# Nanobody variants against a Porphyromonas DUF4248 protein

The target is a DUF4248 domain-containing protein from Porphyromonas, and the sequence used here may be one domain of it. Its site is mostly helical, bringing a polar stretch near the N-terminus together with tyrosines, leucines and histidines from further along the chain. All structures and binding effects described here are computed estimates, which only experiments could confirm.

Target sequence: MLSTSDLRLLEEIKSWEPLKGDLSGIVPVKQVALQYYPDYHPQSASRALRMSIKSYPLLSHALSLVGWTSPKRNFTPRQTAVLAHYLGTP

Starting nanobody (VHH): EVQLLESGGGLVQPGGSLRLSCAASGFTFSKYDMSWVRQAPGKGPEWVSGIDYDGITTLYAASVKGRFTISRDNSKNTLYLQMNSLRAEDTAVYYCAREPRNIRDRGENPRGQGTLVTVSS

Structure prediction before any mutation:
Amino acid sequence: MLSTSDLRLLEEIKSWEPLKGDLSGIVPVKQVALQYYPDYHPQSASRALRMSIKSYPLLSHALSLVGWTSPKRNFTPRQTAVLAHYLGTP
Amino acid sequence: EVQLLESGGGLVQPGGSLRLSCAASGFTFSKYDMSWVRQAPGKGPEWVSGIDYDGITTLYAASVKGRFTISRDNSKNTLYLQMNSLRAEDTAVYYCAREPRNIRDRGENPRGQGTLVTVSS
């Protein structure tokens, strides 16, 4: 059951801007990770982004509320909006 | 210069309560998510609780949920942790930590010197 604070967070997320350009729409985690870690190999970038999410529980929690968990290979626009809020735009 | 100063630790009996404070300076406190991390003797750091920049969203580790309450007062640049129903396994040095606002800031995750909490009969 979602808490009152979770419901408020979900409402706030609606106003957050998703990533733009080549990262608009449904995008692979690896593609987003390369934008955040442009000097990394794709596998290493994906691993680094996943570790950044894991090590930031408020980010992990917000992502889980909008349907993203660690095994998933893609982000939706709402999920990229969450990334941009906590990690900044690439 | 970013500074975080924890206080409020001490010796308490099991079942007791303590309230920790963290005084923040050198940055705009109200723009940052904050967390509490603890480190028991001989163990690695363990995340305890986190709070959003405006104080509305809070999260807790399973081990402390229902017993600890994180809060902040942005007008006083202060983070708090109310610890109730303390147990021996809560014995640790407690640190407040500033979360990054940007992935480029991750190399600068300041935390204070910590405050010791000892739960013992």

Residues are numbered sequentially along each chain, without an antibody numbering scheme. In the starting model, the binder's CDR1 meets target Tyr56 and Leu58, while its framework residue Trp47 rests on target Pro57. CDR2 reaches target Arg8, Pro57, Leu58 and His61, and CDR3 extends from target Tyr56 to Tyr36, Tyr37, Leu87 and Thr89. Each candidate is made from and compared with the best design so far, called the parent.

## L59Y

Binder Leu59, in CDR2, lies against target Pro57, Leu58 and His61. With tyrosine in its place, predicted affinity is much lower, and the starting design remains the parent. The candidate cannot be placed reliably on the target, so its contacts are unknown. A long, rigid phenol ring may fit poorly on a surface that accommodates leucine.

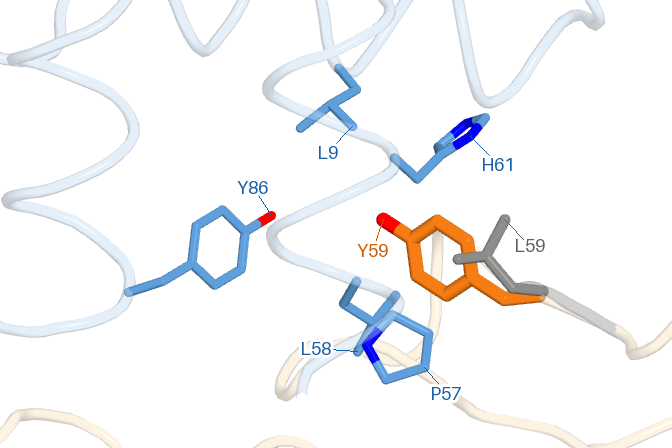
L59Y laid onto the parent's pose, with the old side chain gray, the new one orange, and target residues including Pro57, Leu58 and His61 blue. Dashes in these pictures mark polar contacts in a single prediction; the description keeps to bonds found in a majority of the models.

## D33E

This edit lengthens binder Asp33, a CDR1 residue that hydrogen-bonds to target Tyr56 and touches target Leu58. It is predicted to destabilize the complex severely and is dropped. No dependable binding arrangement emerges. Since glutamate keeps the charge, the likely problem is its extra methylene, which could push the carboxylate out of position.

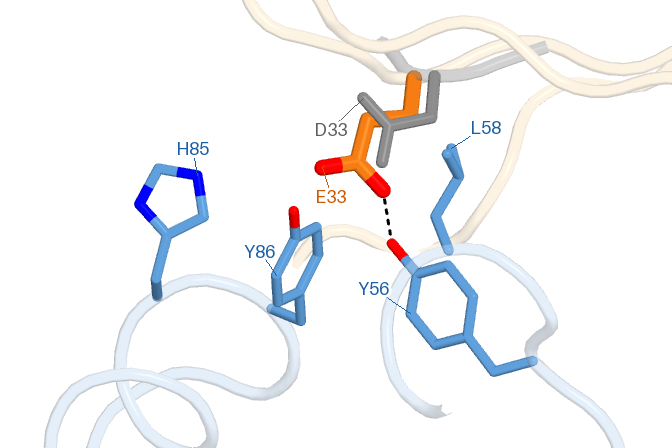
D33E beside target Tyr56, Leu58, His85 and Tyr86.

## T57K and P100A

Binder Thr57, in CDR2, only grazes target Ser5, Leu9 and Leu58, while binder Pro100, in CDR3, hydrogen-bonds through its backbone to target Tyr56. With lysine at 57 and alanine at 100, predicted affinity is higher, and this candidate becomes the parent.

The new Lys57 forms a salt bridge with target Asp6, hydrogen-bonds to target Ser5 and lies along target Leu58 and His61. Binder Ala100 loses the backbone bond and only brushes target Tyr56 and Tyr86. Elsewhere, binder Ile56 gains contact with target Ser5, and binder Arg106 with target Tyr56. Lysine plausibly suits its site by combining a nonpolar stem with a charged tip, but neither edit is tested alone, so the gain belongs to the pair.

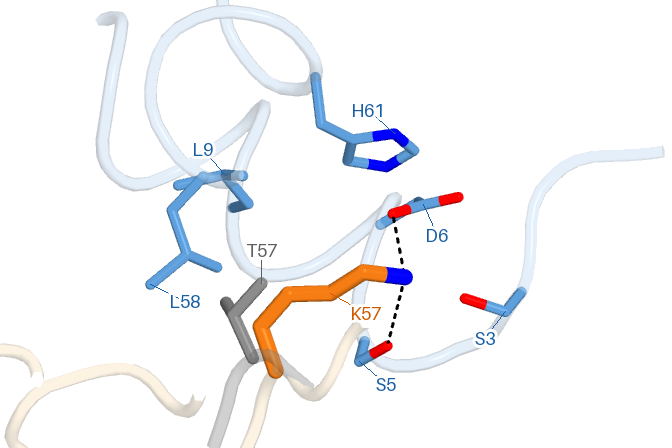
T57K among target Ser5, Asp6, Leu58 and His61.

## E99F and R101E

In the binder's CDR3, Glu99 rests against target Tyr56, and Arg101 lightly touches target Tyr86, Leu87 and Gly88. Changing them to phenylalanine and glutamate, respectively, gives a far lower predicted affinity, and neither edit is kept. The modelled complex is too uncertain to show contacts. Added bulk at 99, charge reversal at 101 or both could disturb the loop.

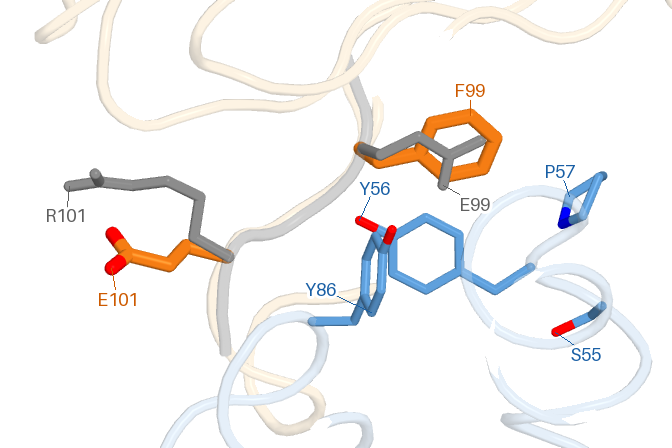
E99F and R101E with target Ser55, Tyr56, Pro57 and Tyr86.

## R106S

Binder Arg106, in CDR3, hydrogen-bonds to the side chain and backbone of target Ser55 and leans on target Tyr56. Serine here is predicted to destabilize the complex, so the parent stands. The new residue makes no persistent contact with the target, probably because it is too short to span the gap.

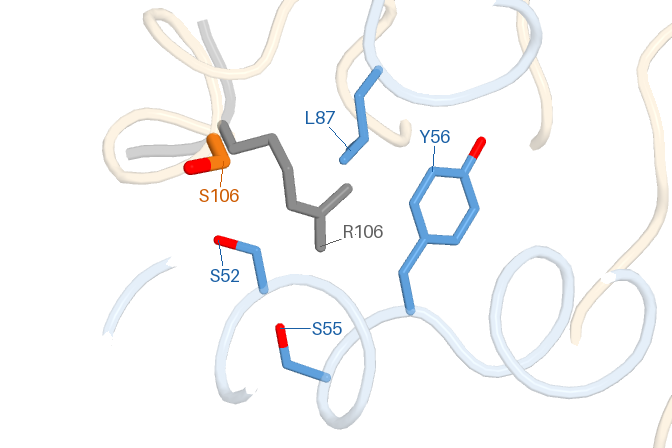
R106S near target Ser52, Ser55, Tyr56 and Leu87.

## D52S

Serine replaces binder Asp52, a CDR2 residue in only marginal contact with target Leu58. The edit is predicted to stabilize the complex and is carried forward with T57K and P100A. Serine's contact is just as marginal, so the contacts do not explain the gain. One possibility is that a small neutral group costs less than a carboxylate to shield from water beside a leucine.

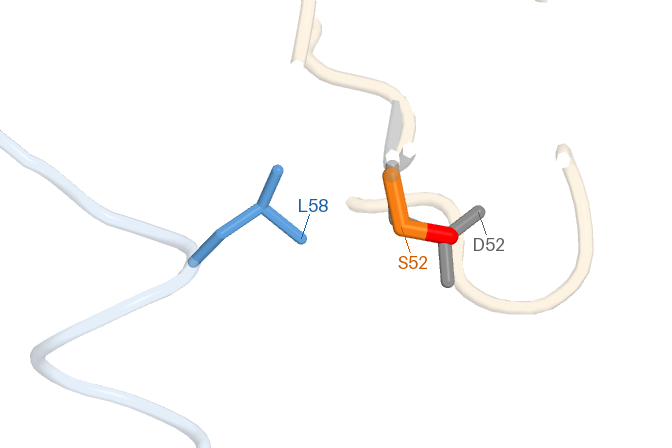
D52S next to target Leu58.

## E99D

This edit shortens binder Glu99, the CDR3 acid that lies against target Tyr56. Predicted affinity is lower, and glutamate stays. Aspartate still touches that tyrosine, and hydrogen bonds appear from the backbone of binder Ala100 to target Tyr56 and from binder Arg101 to target His85. However, binder Arg106 loses its hydrogen bond to target Ser55 and its contact with target Tyr56. The loop seems to rearrange at a cost that the new bonds do not repay.

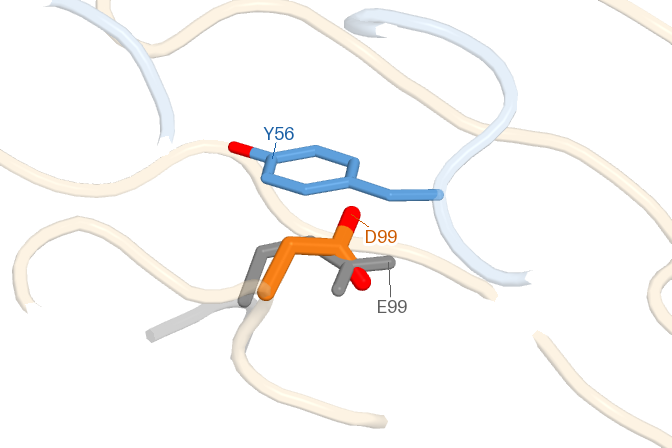
E99D alongside target Tyr56.

## I103V

Binder Ile103, in CDR3, nestles against target Tyr36, Tyr37 and Leu87, and its backbone hydrogen-bonds to the backbone of that leucine. Trimming it to valine leaves predicted affinity about the same, and the parent is retained. Valine gives up the packing against target Leu87 but keeps both tyrosines and the backbone bond, which appears to be enough.

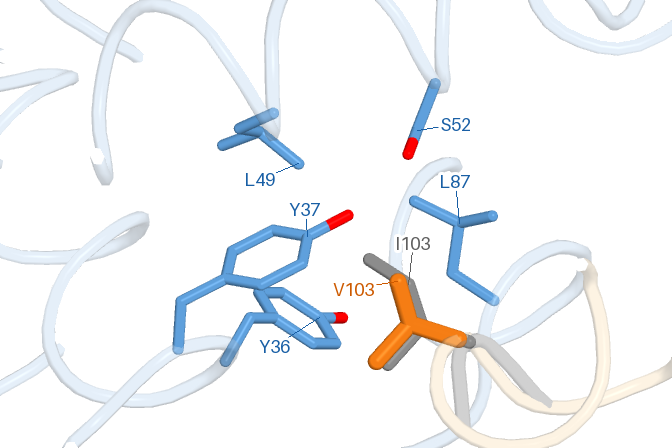
I103V with target Tyr36, Tyr37, Leu49 and Leu87.

## R104I

In the current parent, binder Arg104 of CDR3 just skims target Thr89 and Pro90. An isoleucine at this position lowers predicted affinity and is not adopted. It has no lasting contact with the target. The loss of such faint contacts explains little, although a branched hydrophobic residue may be poorly suited to the edge of the interface.

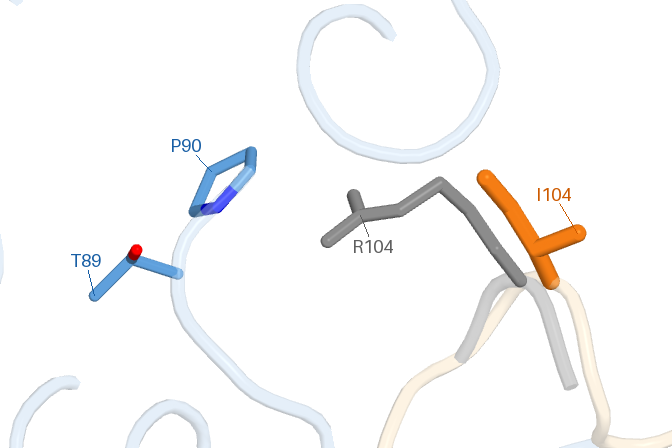
R104I near target Thr89 and Pro90.

## K57I and L59Y

This candidate puts isoleucine and tyrosine into the binder's CDR2. There, Lys57 bonds to target Ser5 and Asp6 and touches target Leu58 and His61, while binder Leu59 covers target Pro57, Leu58 and His61. Together the edits are predicted to destabilize the complex greatly, and both are discarded.

Binder Ile57 contacts target Arg8 and Leu9 instead, with no salt bridge, and binder Tyr59 keeps target Pro57 and His61 but loses Leu58. The backbone of binder Thr58 gains a hydrogen bond to target Ser5, while binder Ile56 loses that serine and binder Arg101 loses a backbone bond to target Gly88. Losing the salt bridge probably hurts, but L59Y alone was already very costly in the starting design, so the share due to K57I is unknown.

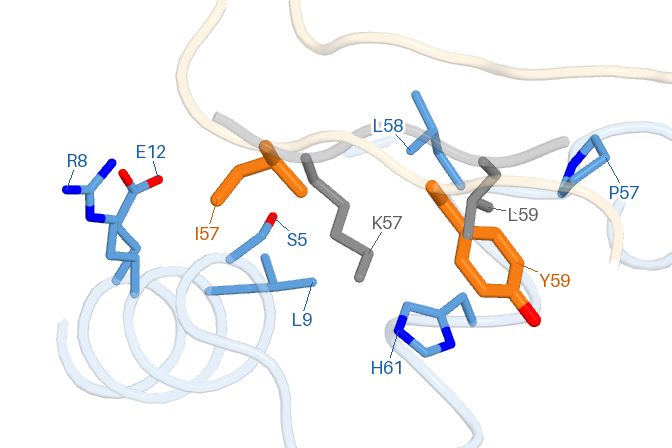
K57I and L59Y with target Ser5, Arg8, Leu9, Pro57, Leu58 and His61.

## R106Y

Tyrosine takes the place of binder Arg106, which in this parent hydrogen-bonds to target Ser55 and lies against target Tyr56. Predicted affinity is much lower, so arginine remains. The new ring finds no stable partner on the target. Size alone apparently cannot replace arginine's flexible reach and hydrogen-bonding tip.

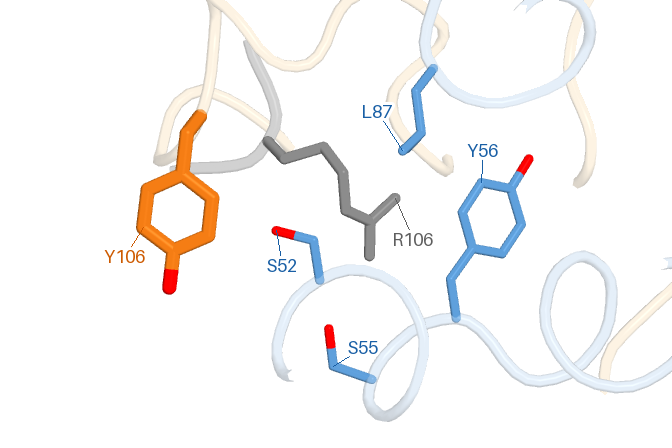
R106Y beside target Ser52, Ser55, Tyr56 and Leu87.

## Y53L

Binder Tyr53, in CDR2, makes only glancing contact with target Glu12 and His85. With leucine there, predicted affinity is essentially unchanged, and the parent keeps its tyrosine. Leucine does not engage the target consistently, which suggests that the ring and its hydroxyl contribute little in this parent.

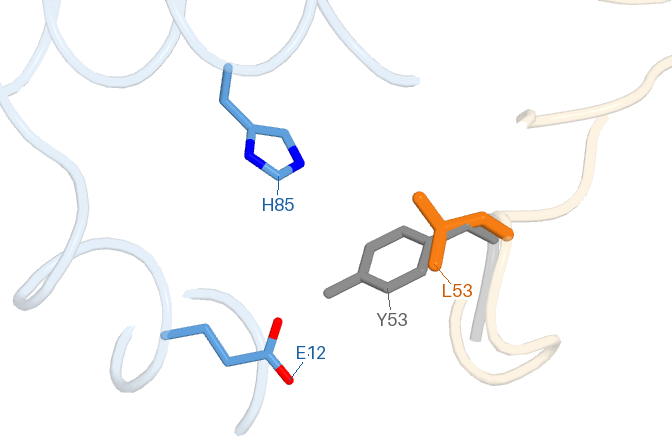
Y53L near target Glu12 and His85.

## I56W

This edit enlarges binder Ile56, a CDR2 residue resting on target Ser5 and Arg8, to tryptophan. It is predicted neither to stabilize nor to destabilize the complex appreciably, and it is not carried forward. Tryptophan keeps only the contact with target Arg8, while binder Lys57 now also packs against target Ser5. The position seems to have room for bulk without rewarding it.

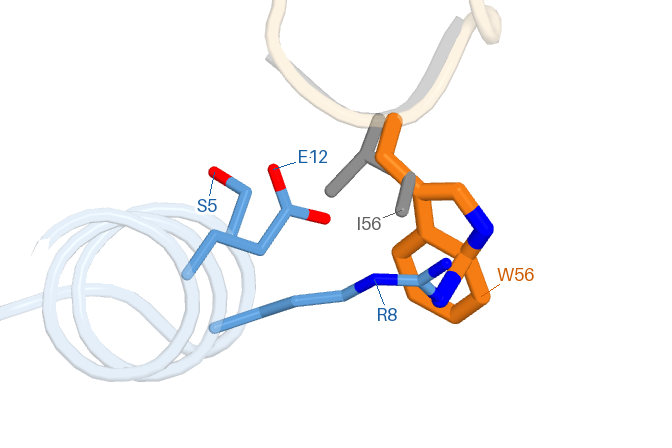
I56W with target Ser5, Arg8 and Glu12.

## D33I

Binder Asp33, in CDR1, hydrogen-bonds to target Tyr56 and sits against both that ring and target Leu58. Exchanging it for isoleucine makes predicted affinity far lower, and the parent is unchanged. No trustworthy model of the complex results. Isoleucine's side chain cannot hydrogen-bond, and taken with D33E, this suggests that the position needs a polar group at aspartate's length.

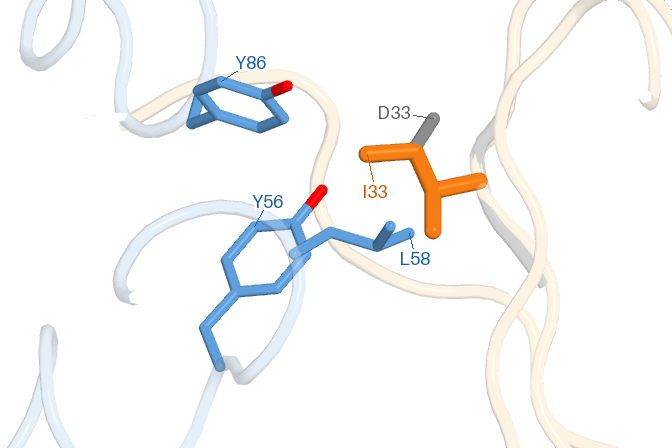
D33I laid onto the parent's pose, with target Tyr56, Leu58 and Tyr86.

## L59Y with D52S, T57K and P100A in place

Binder Leu59 still contacts target Pro57, Leu58 and His61, and tyrosine is now tried alone in the current parent. The edit is predicted to destabilize the complex strongly, so leucine stays. As in the starting background, the candidate has no reliable placement. The recurrence points to a local mismatch with tyrosine that the intervening edits do not relieve.

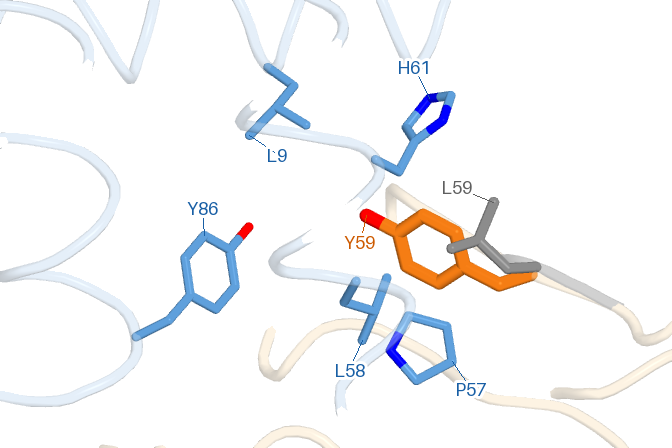
L59Y laid onto the parent's pose, with target Leu9, Pro57, Leu58, His61 and Tyr86.

## D54N

Binder Asp54, in CDR2, sits close to target Glu12, which is also negatively charged. With asparagine in its place, predicted affinity is higher, and the candidate becomes the parent. Binder Asn54 hydrogen-bonds to target Glu12, and so does binder Tyr53, although binder Arg106 loses its bond to the side chain of target Ser55. The likely reason for the gain is that an amide of similar size removes the repulsion and offers the glutamate a hydrogen-bond donor.

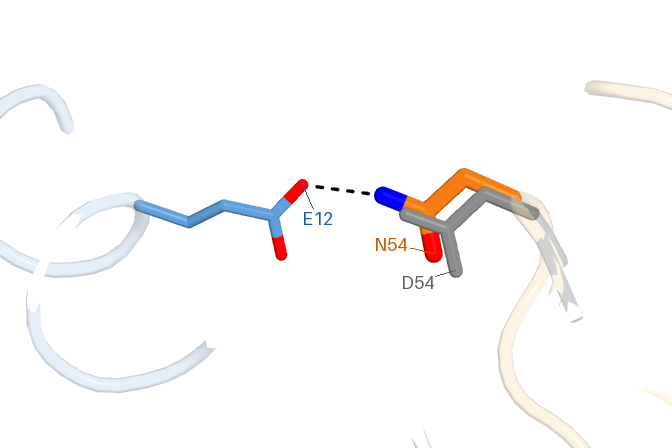
D54N next to target Glu12.

## R106Y with D54N in place

Binder Arg106 now hydrogen-bonds to the backbone of target Ser55 and still leans on target Tyr56. Substituting tyrosine in this parent lowers predicted affinity, and the edit is set aside. The ring settles against target Ser52 and makes neither of arginine's contacts. That partial replacement may be why the penalty is milder than for the earlier R106Y, although the parents differ.

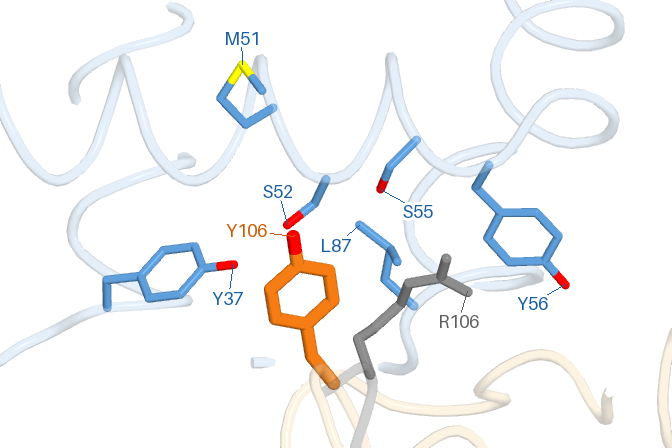
R106Y among target Tyr37, Met51, Ser52, Ser55 and Tyr56.

## D52S, D54N, T57K and P100A together

The best design in the series carries D52S, D54N, T57K and P100A. Its predicted affinity is much higher than that of the starting design, and its interface is modelled with confidence.

Final sequence: EVQLLESGGGLVQPGGSLRLSCAASGFTFSKYDMSWVRQAPGKGPEWVSGISYNGIKTLYAASVKGRFTISRDNSKNTLYLQMNSLRAEDTAVYYCAREARNIRDRGENPRGQGTLVTVSS

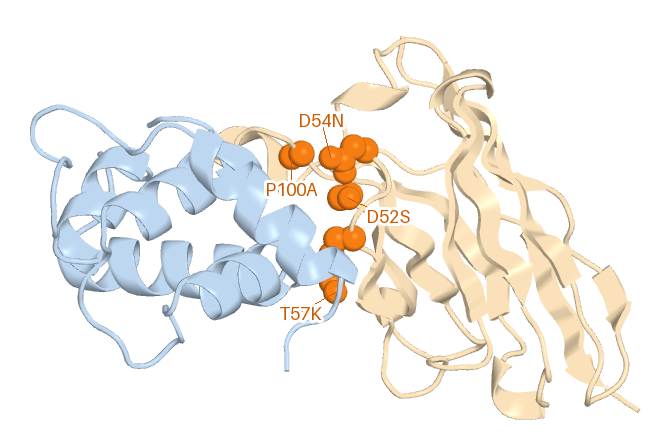
The whole final complex, with the target pale blue, the binder pale orange and the side chains changed by D52S, D54N, T57K and P100A as orange spheres.

## What the predictions favor against this target

The predictions favor a close fit around target Tyr56, Pro57 and Leu58. On the binder, this means a short hydrogen-bonding aspartate at 33, leucine at 59, glutamate in preference to aspartate at 99, and arginine at 106 to reach target Ser55 and Tyr56. Binder Trp47 also touches this patch but is never varied.

Toward the target's N-terminal helix, the favored binder complements the acidic residues, with Lys57 pairing with target Asp6 and neutral Asn54 donating a hydrogen bond to target Glu12. The support for Lys57 and Ala100 comes only from paired edits. Serine is preferred to aspartate at binder position 52. At binder position 103, either isoleucine or valine can meet target Tyr36 and Tyr37 while keeping the backbone bond to target Leu87. Binder positions 53 and 56 look tolerant, although both are tested only before D54N brings binder Tyr53 into a hydrogen bond.

In the binder, the predictions argue against tyrosine at 59, glutamate or isoleucine at 33, serine or tyrosine at 106, isoleucine at 104, the pairing of E99F with R101E, and an acid at 54 facing target Glu12.